How can a small protein grip a surface where oily leucines lie among polar and charged side chains? It must cover the hydrocarbon while finding partners for the polar groups it shields from water. This site belongs to BrxF, a BREX-3 system P-loop-containing protein from an Anaerolineae bacterium.

Target sequence: MSRHSLTTLTELERLLPNVARQYHRFILVVGPVGSGKTPLLKELCRRQDIPYLNVNLALSQCLLDLTSKERPLRVRRLLDDVIGEQPGDVIVLDNIELLFDPALHLDPLVCLQALSRNKTLIVAWSGTYDEKKVLTYAEPGHPEYRRYECPEVIVIALR

Starting minibinder, 94 residues: MRKIVKKLIKRARKKGLDDDEISFFLKFVLFNIDDLRAYKKGEIGEDDLGFDFNEEGIYDTIKKKAKKKRFKLSDSTIKIMKKMFIKLIKKLLS

Modelled complex:
């Protein structure tokens, strides 16, 4: 693990007690694809004994049994269920790309924030976060591109 | 449907697919699954599917979707995804 990654990991570990007292117990780890989000978060899970959830895998299995009309009606409850099935007060969510599918009619940031009331969510987010506090997912022109100005969320930016 | 997808994911990991590649494949399945179910029921024909209903058509469609998403997939990875999708189709239509 690089010196930069170890510093970021230590920062995340220091945040955990304080974020547990927040109304929304929600941390984003933001970086472009290949920025090291997954290795970082897997190491955090190993060191802190935190469950690691691959959201694409867990949620897609539930959605495959539903019709395309049912999916946007059920997706928030299904996500809450798969999160709630995990032990403990803290969980890492990785591979969340499915939440950005326009067919689900979901605001992923708002959805995840709402689900962070009773369990701390540490979420890998494939995008950017700049000095003006603009959070993006994907790139402009991508069909799943999202842009949030000054979101009320704790962000740990990689690169 | 969940059970067969779990098995396909395990095989994909054994063949070296990473989580991003598996996520791409699962979105590809979700995009096509409703049409495949409608096809099974006789509600639509092959021409209504988003891909030609053969091995080359499936390969080409996966490759085209990856290009649109600017997601780099090797030819060997696309062949693995094609085989997984064909297995899924066979189970669904049986």

All structures and outcomes are computed, with a model scoring each interface in place of an experiment. Each variant is compared with the parent, the best design so far.

What does L17V/S23G/K69E do? The binder's loop residue Leu17 has no steady contact, Ser23 in helix 2 hydrogen-bonds to target Asn56, and Lys69 in helix 3 grazes target Glu144.

Result: The variant ranks far better and becomes the parent. Val17 stays uninvolved, Gly23 only brushes Asn56, and Glu69 makes a backbone hydrogen bond to target His142, despite the like charge of Glu144. That bond or the room left by glycine may help, but neither is isolated.

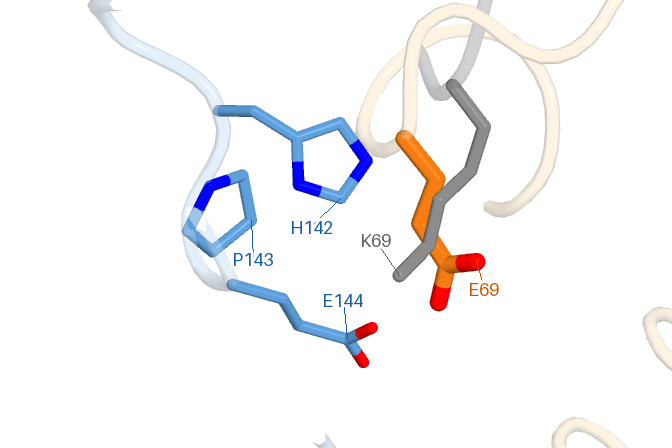
K69E beside target His142, Pro143 and Glu144, with the old side chain gray, the new one orange and target residues blue. Each close-up shows one of several predicted models, with close polar atoms joined by dashes; some don't hold up in repeat predictions, and the text doesn't count them.

What follows from I33V/D34F/E69S? Binder Ile33 grazes target Arg71, Asp34 salt-bridges that arginine and hydrogen-bonds to target Ser68, and Glu69 bonds to target His142.

Result: The score is about level, so the parent stays. Phe34 packs on Ser68, while Val33 and Ser69 lack steady contacts. The pose shifts, and new bonds from binder Asp19 and Asp20 to target Asn54 and Asn95 may offset the losses.

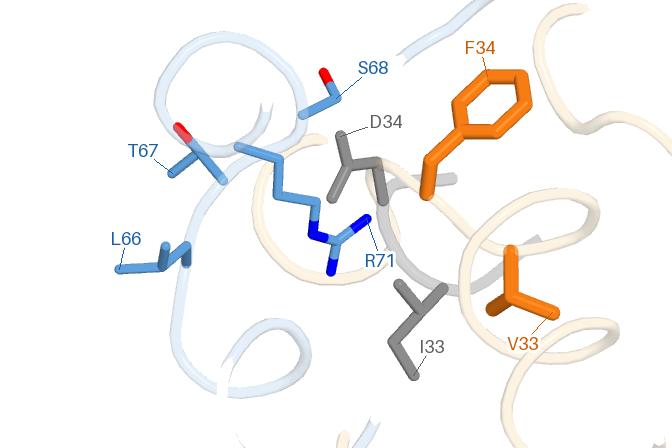
D34F and I33V near target Ser68 and Arg71.

How does L26T fare? Binder Leu26, in helix 2, packs on target Asn56, Leu57 and Ser60.

Result: It ranks about the same and is set aside. Thr26 still touches Leu57 and hydrogen-bonds to Ser60, plausibly trading some packing for a polar bond.

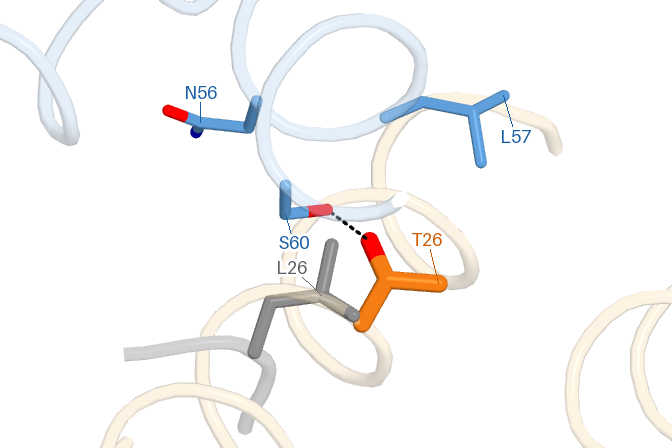
L26T with target Asn56, Leu57 and Ser60.

What about R2M/D19S/R37I? Binder Arg2 bonds to the backbone of target Gln61 and salt-bridges target Asp65. Asp19 grazes target Asn54 and Asn95, and Arg37 bonds to the backbone of target Leu64.

Result: This variant is far inferior by the score. Met2 retains Gln61 without the salt bridge, Ser19 makes only glancing contacts, and Ile37 holds nothing. Binder Glu69 also loses target His142. The combined polar losses may be responsible.

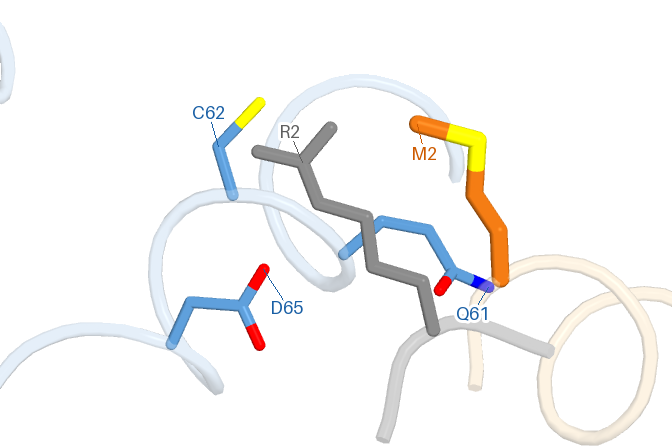
R2M near target Gln61, Cys62 and Asp65.

Where does V5I/R37Y/E69D land? Binder Val5 in helix 1 packs on target Leu64, Arg37 bonds to that leucine's backbone, and Glu69 bonds to target His142.

Result: It ties with the parent, which is retained. Ile5 still covers Leu64 and Asp69 hydrogen-bonds to His142. Tyr37 has no steady partner, suggesting that the arginine's bond is dispensable in this combination.

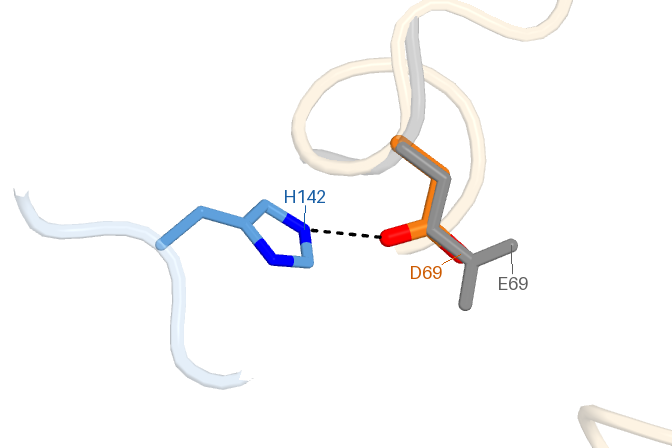
E69D beside target His142, with the old binder laid onto the new pose.

What happens with D19L/R70N? Binder Asp19 lightly touches target Asn54 and Asn95, and Arg70, in a loop, packs on target Gly141.

Result: The pair ranks worse. Leu19 gains a backbone bond to Asn54 and packs on target Leu57, which binder Ile9 releases, while Asn70 meets target Val33. These contacts do not explain the decline.

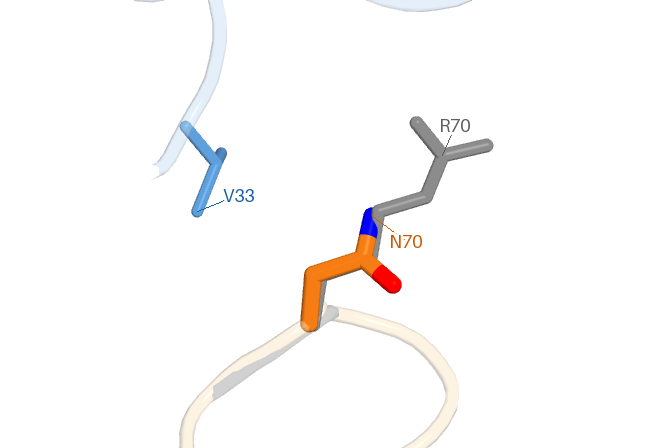
R70N near target Val33, with the old binder superimposed on the new pose.

How does K6A/R37K/K68R compare? Binder Lys6 packs on target Gln61, Arg37 bonds to the backbone of target Leu64, and Lys68 grazes target Pro143.

Result: It is inferior by the score. Ala6 loses its contact and Arg68 remains peripheral. Lys37 forfeits the backbone bond while staying near the positive target Arg71, so repulsion may persist without compensation.

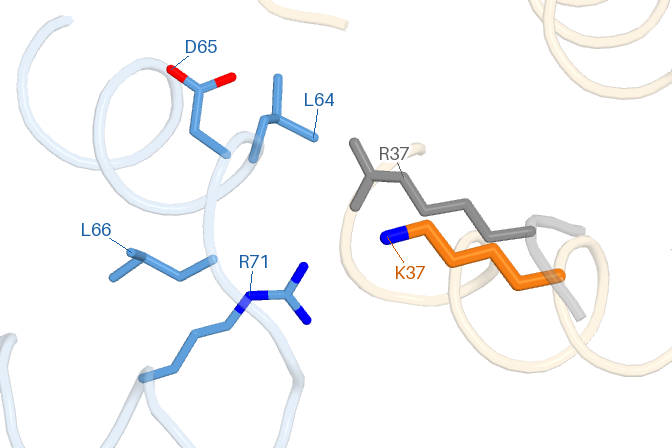
R37K near target Leu64, Asp65 and Arg71.

What comes of R2H/L30D/E69R? Binder Arg2 engages target Gln61 and Asp65, Leu30 in helix 2 nestles against target Leu63, Leu64 and Leu98, and Glu69 bonds to target His142.

Result: The variant ranks far worse, and the model cannot place it with confidence. Burying a carboxylate among leucines is costly, which makes Asp30 the leading suspect, though the other replacements may contribute.

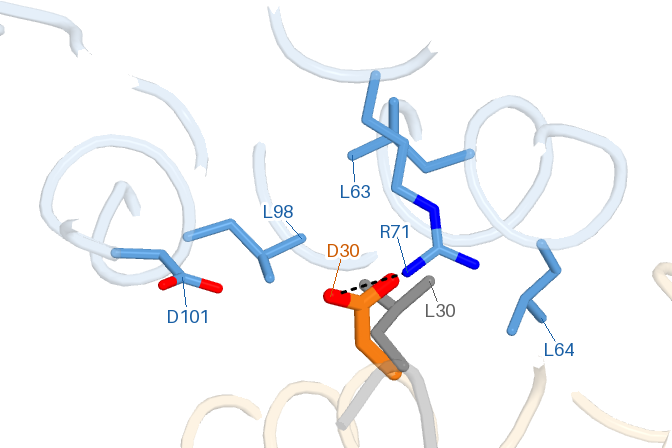
L30D with target Leu63, Leu64, Arg71 and Leu98.

And V5I/D34G/E69P? Binder Val5 touches target Leu64, Asp34 holds target Ser68 and Arg71, and Glu69 bonds to target His142.

Result: By the score it is far inferior. Ile5 keeps its contact, but Gly34 has none, Pro69 only skims target Val33, and the pose moves. Variants with Phe34 or Ser69 held level, so lost bonds alone seem an insufficient explanation. Glycine and proline may also unsettle their helices.

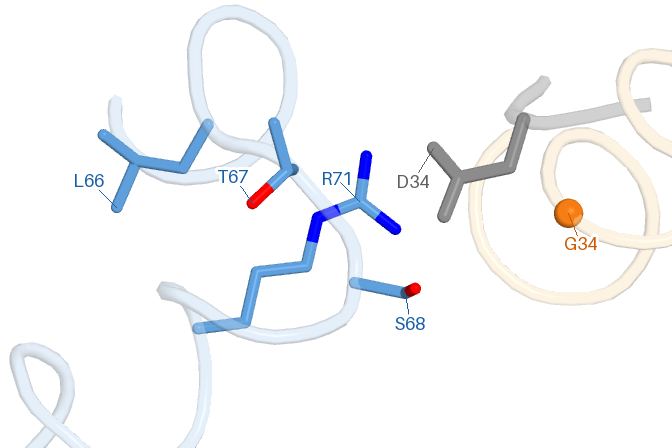
D34G near target Thr67, Ser68 and Arg71.

What does R2L do alone? Binder Arg2, in helix 1, packs on target Gln61, bonds to its backbone and salt-bridges target Asp65.

Result: It ranks better and becomes the parent. Leu2 still packs on Gln61, and both it and binder Met1 make backbone hydrogen bonds to Asp65. The salt bridge is evidently expendable, and leucine may seat the chain's beginning more favorably.

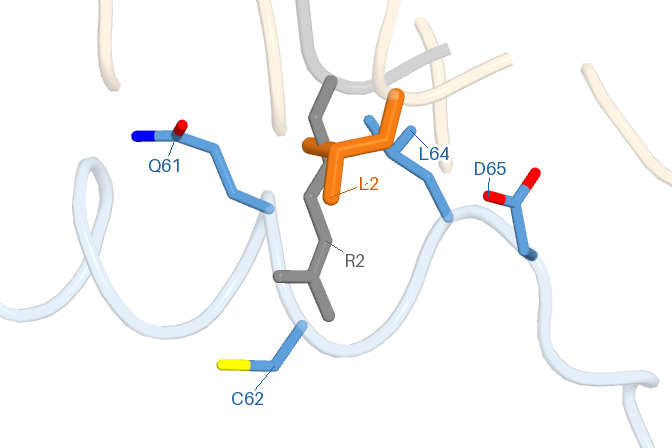
R2L with target Gln61, Leu64 and Asp65.

What is the effect of V29N? Binder Val29, in helix 2, only brushes target Leu64.

Result: The variant ranks far worse. Asn29 has no steady contact, and binder Met1 and Arg37 lose their bonds to target Asp65. So light a touch hardly explains so large a drop; perhaps valine supports the binder's own hydrophobic packing.

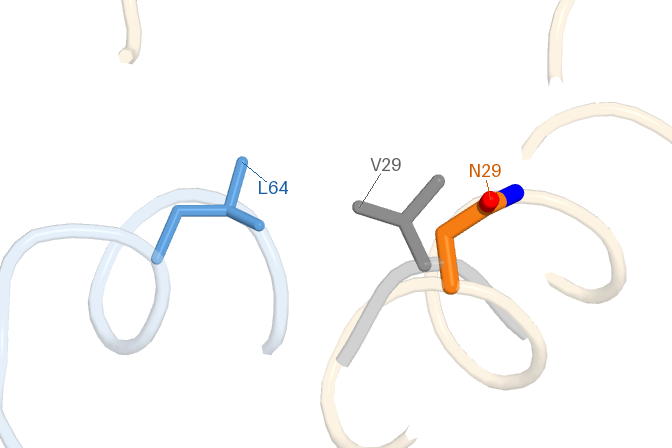
V29N near target Leu64.

What of M1L/I9K/R13D? Binder Met1 packs on target Leu64 and makes a backbone bond to target Asp65. In helix 1, Ile9 packs on target Gln61 and Arg13 grazes target Leu57.

Result: It scores as far inferior. Leu1 keeps Leu64 without the bond, Lys9 lies against Leu57, and Asp13 has no steady contact. The lost bond or a charge beside the leucine could each be costly.

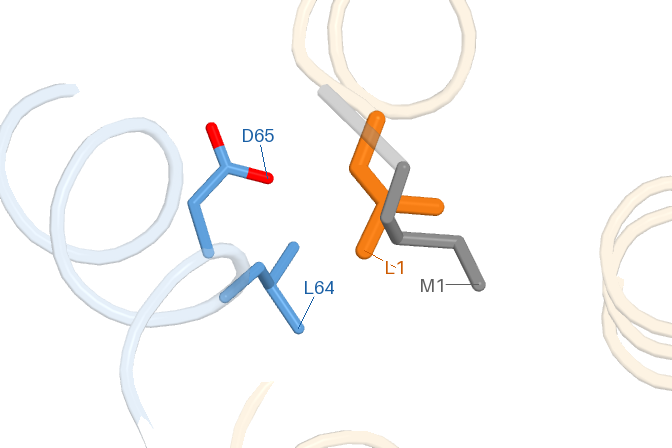
M1L beside target Leu64 and Asp65.

How does K27V/K68I turn out? Binder Lys27 in helix 2 packs on target Asn56, Glu97 and Leu98, and Lys68 in helix 3 grazes target His142.

Result: The variant is superior by the score and becomes the parent. Val27 packs on Asn56 and Leu98, Ile68 settles against His142, and binder Glu69 hydrogen-bonds to that histidine. Hydrocarbon probably covers these surfaces more cheaply than lysine, although the two replacements cannot be credited separately.

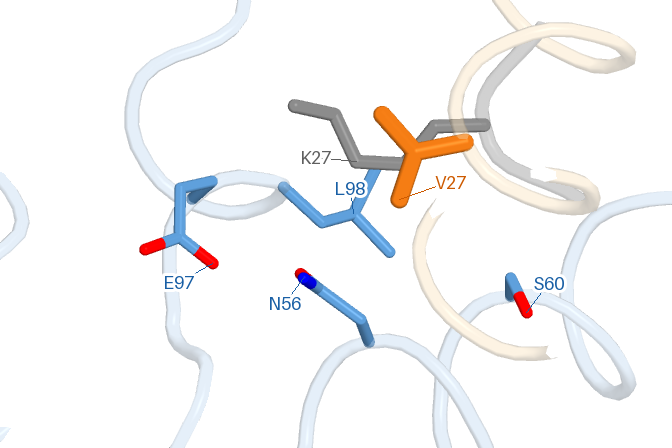
K27V with target Asn56, Glu97 and Leu98.

What happens under M1R/G23A? Binder Met1 contacts target Leu64 and Asp65, and Gly23 just reaches target Asn56 and Leu57.

Result: It ranks far worse. Arg1 touches Asp65 but leaves Leu64. Ala23 packs on Asn56 and Leu57, while binder Val27 loses target Leu98. The methyl group may wedge helix 2 away, consistent with the earlier gain when Ser23 was removed, but Arg1 could equally be responsible.

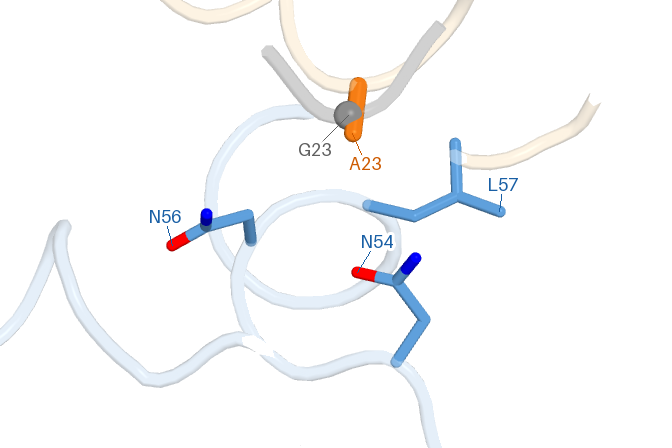
G23A with target Asn54, Asn56 and Leu57.

What does E56Q change? Binder Glu56, in helix 3, has no steady target contact.

Result: The ranking is essentially unchanged, and the parent stays. Gln56 also lacks a partner, so this charge probably matters little to the interface.

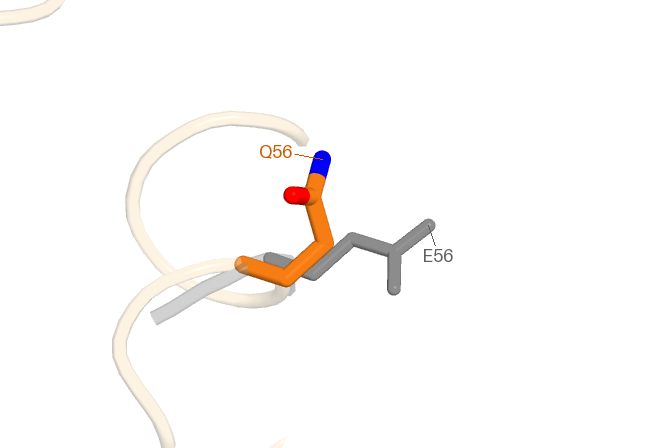
E56Q, with no target residue close enough to draw.

The best design is therefore the K27V/K68I variant, which also carries R2L/L17V/S23G/K69E. It ranks far better than the start, and its predicted interface is confident.

Final sequence: MLKIVKKLIKRARKKGVDDDEIGFFLVFVLFNIDDLRAYKKGEIGEDDLGFDFNEEGIYDTIKKKAKIERFKLSDSTIKIMKKMFIKLIKKLLS

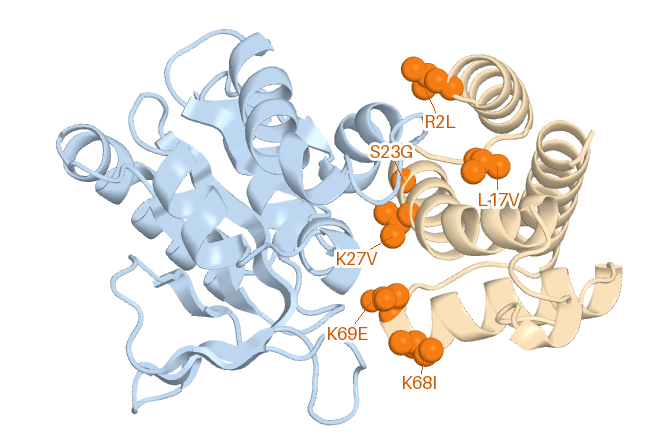
The final complex, target pale blue and binder pale orange, with side chains that differ from the start as orange spheres.

What does this target want? The predictions favor hydrophobic cover for its leucines: binder Leu30 against target Leu63, Leu64 and Leu98, Met1 and Val5 on Leu64, Ile22 on Leu57, and Val27 on Leu98. They also favor binder Leu2 on target Gln61, leucine or threonine at 26, and valine at 29. At the edges, binder Asp19 and Asp20 bond to target Asn54, Asp34 pairs with target Arg71, Ile68 and Glu69 meet target His142, and Arg70 pairs with target Glu139.

The clearest thing to avoid is asparagine at binder position 29. On evidence from combined replacements only, the predictions also disfavor charges at 1, 9 and 30, a side chain at 23, glycine at 34 and proline at 69.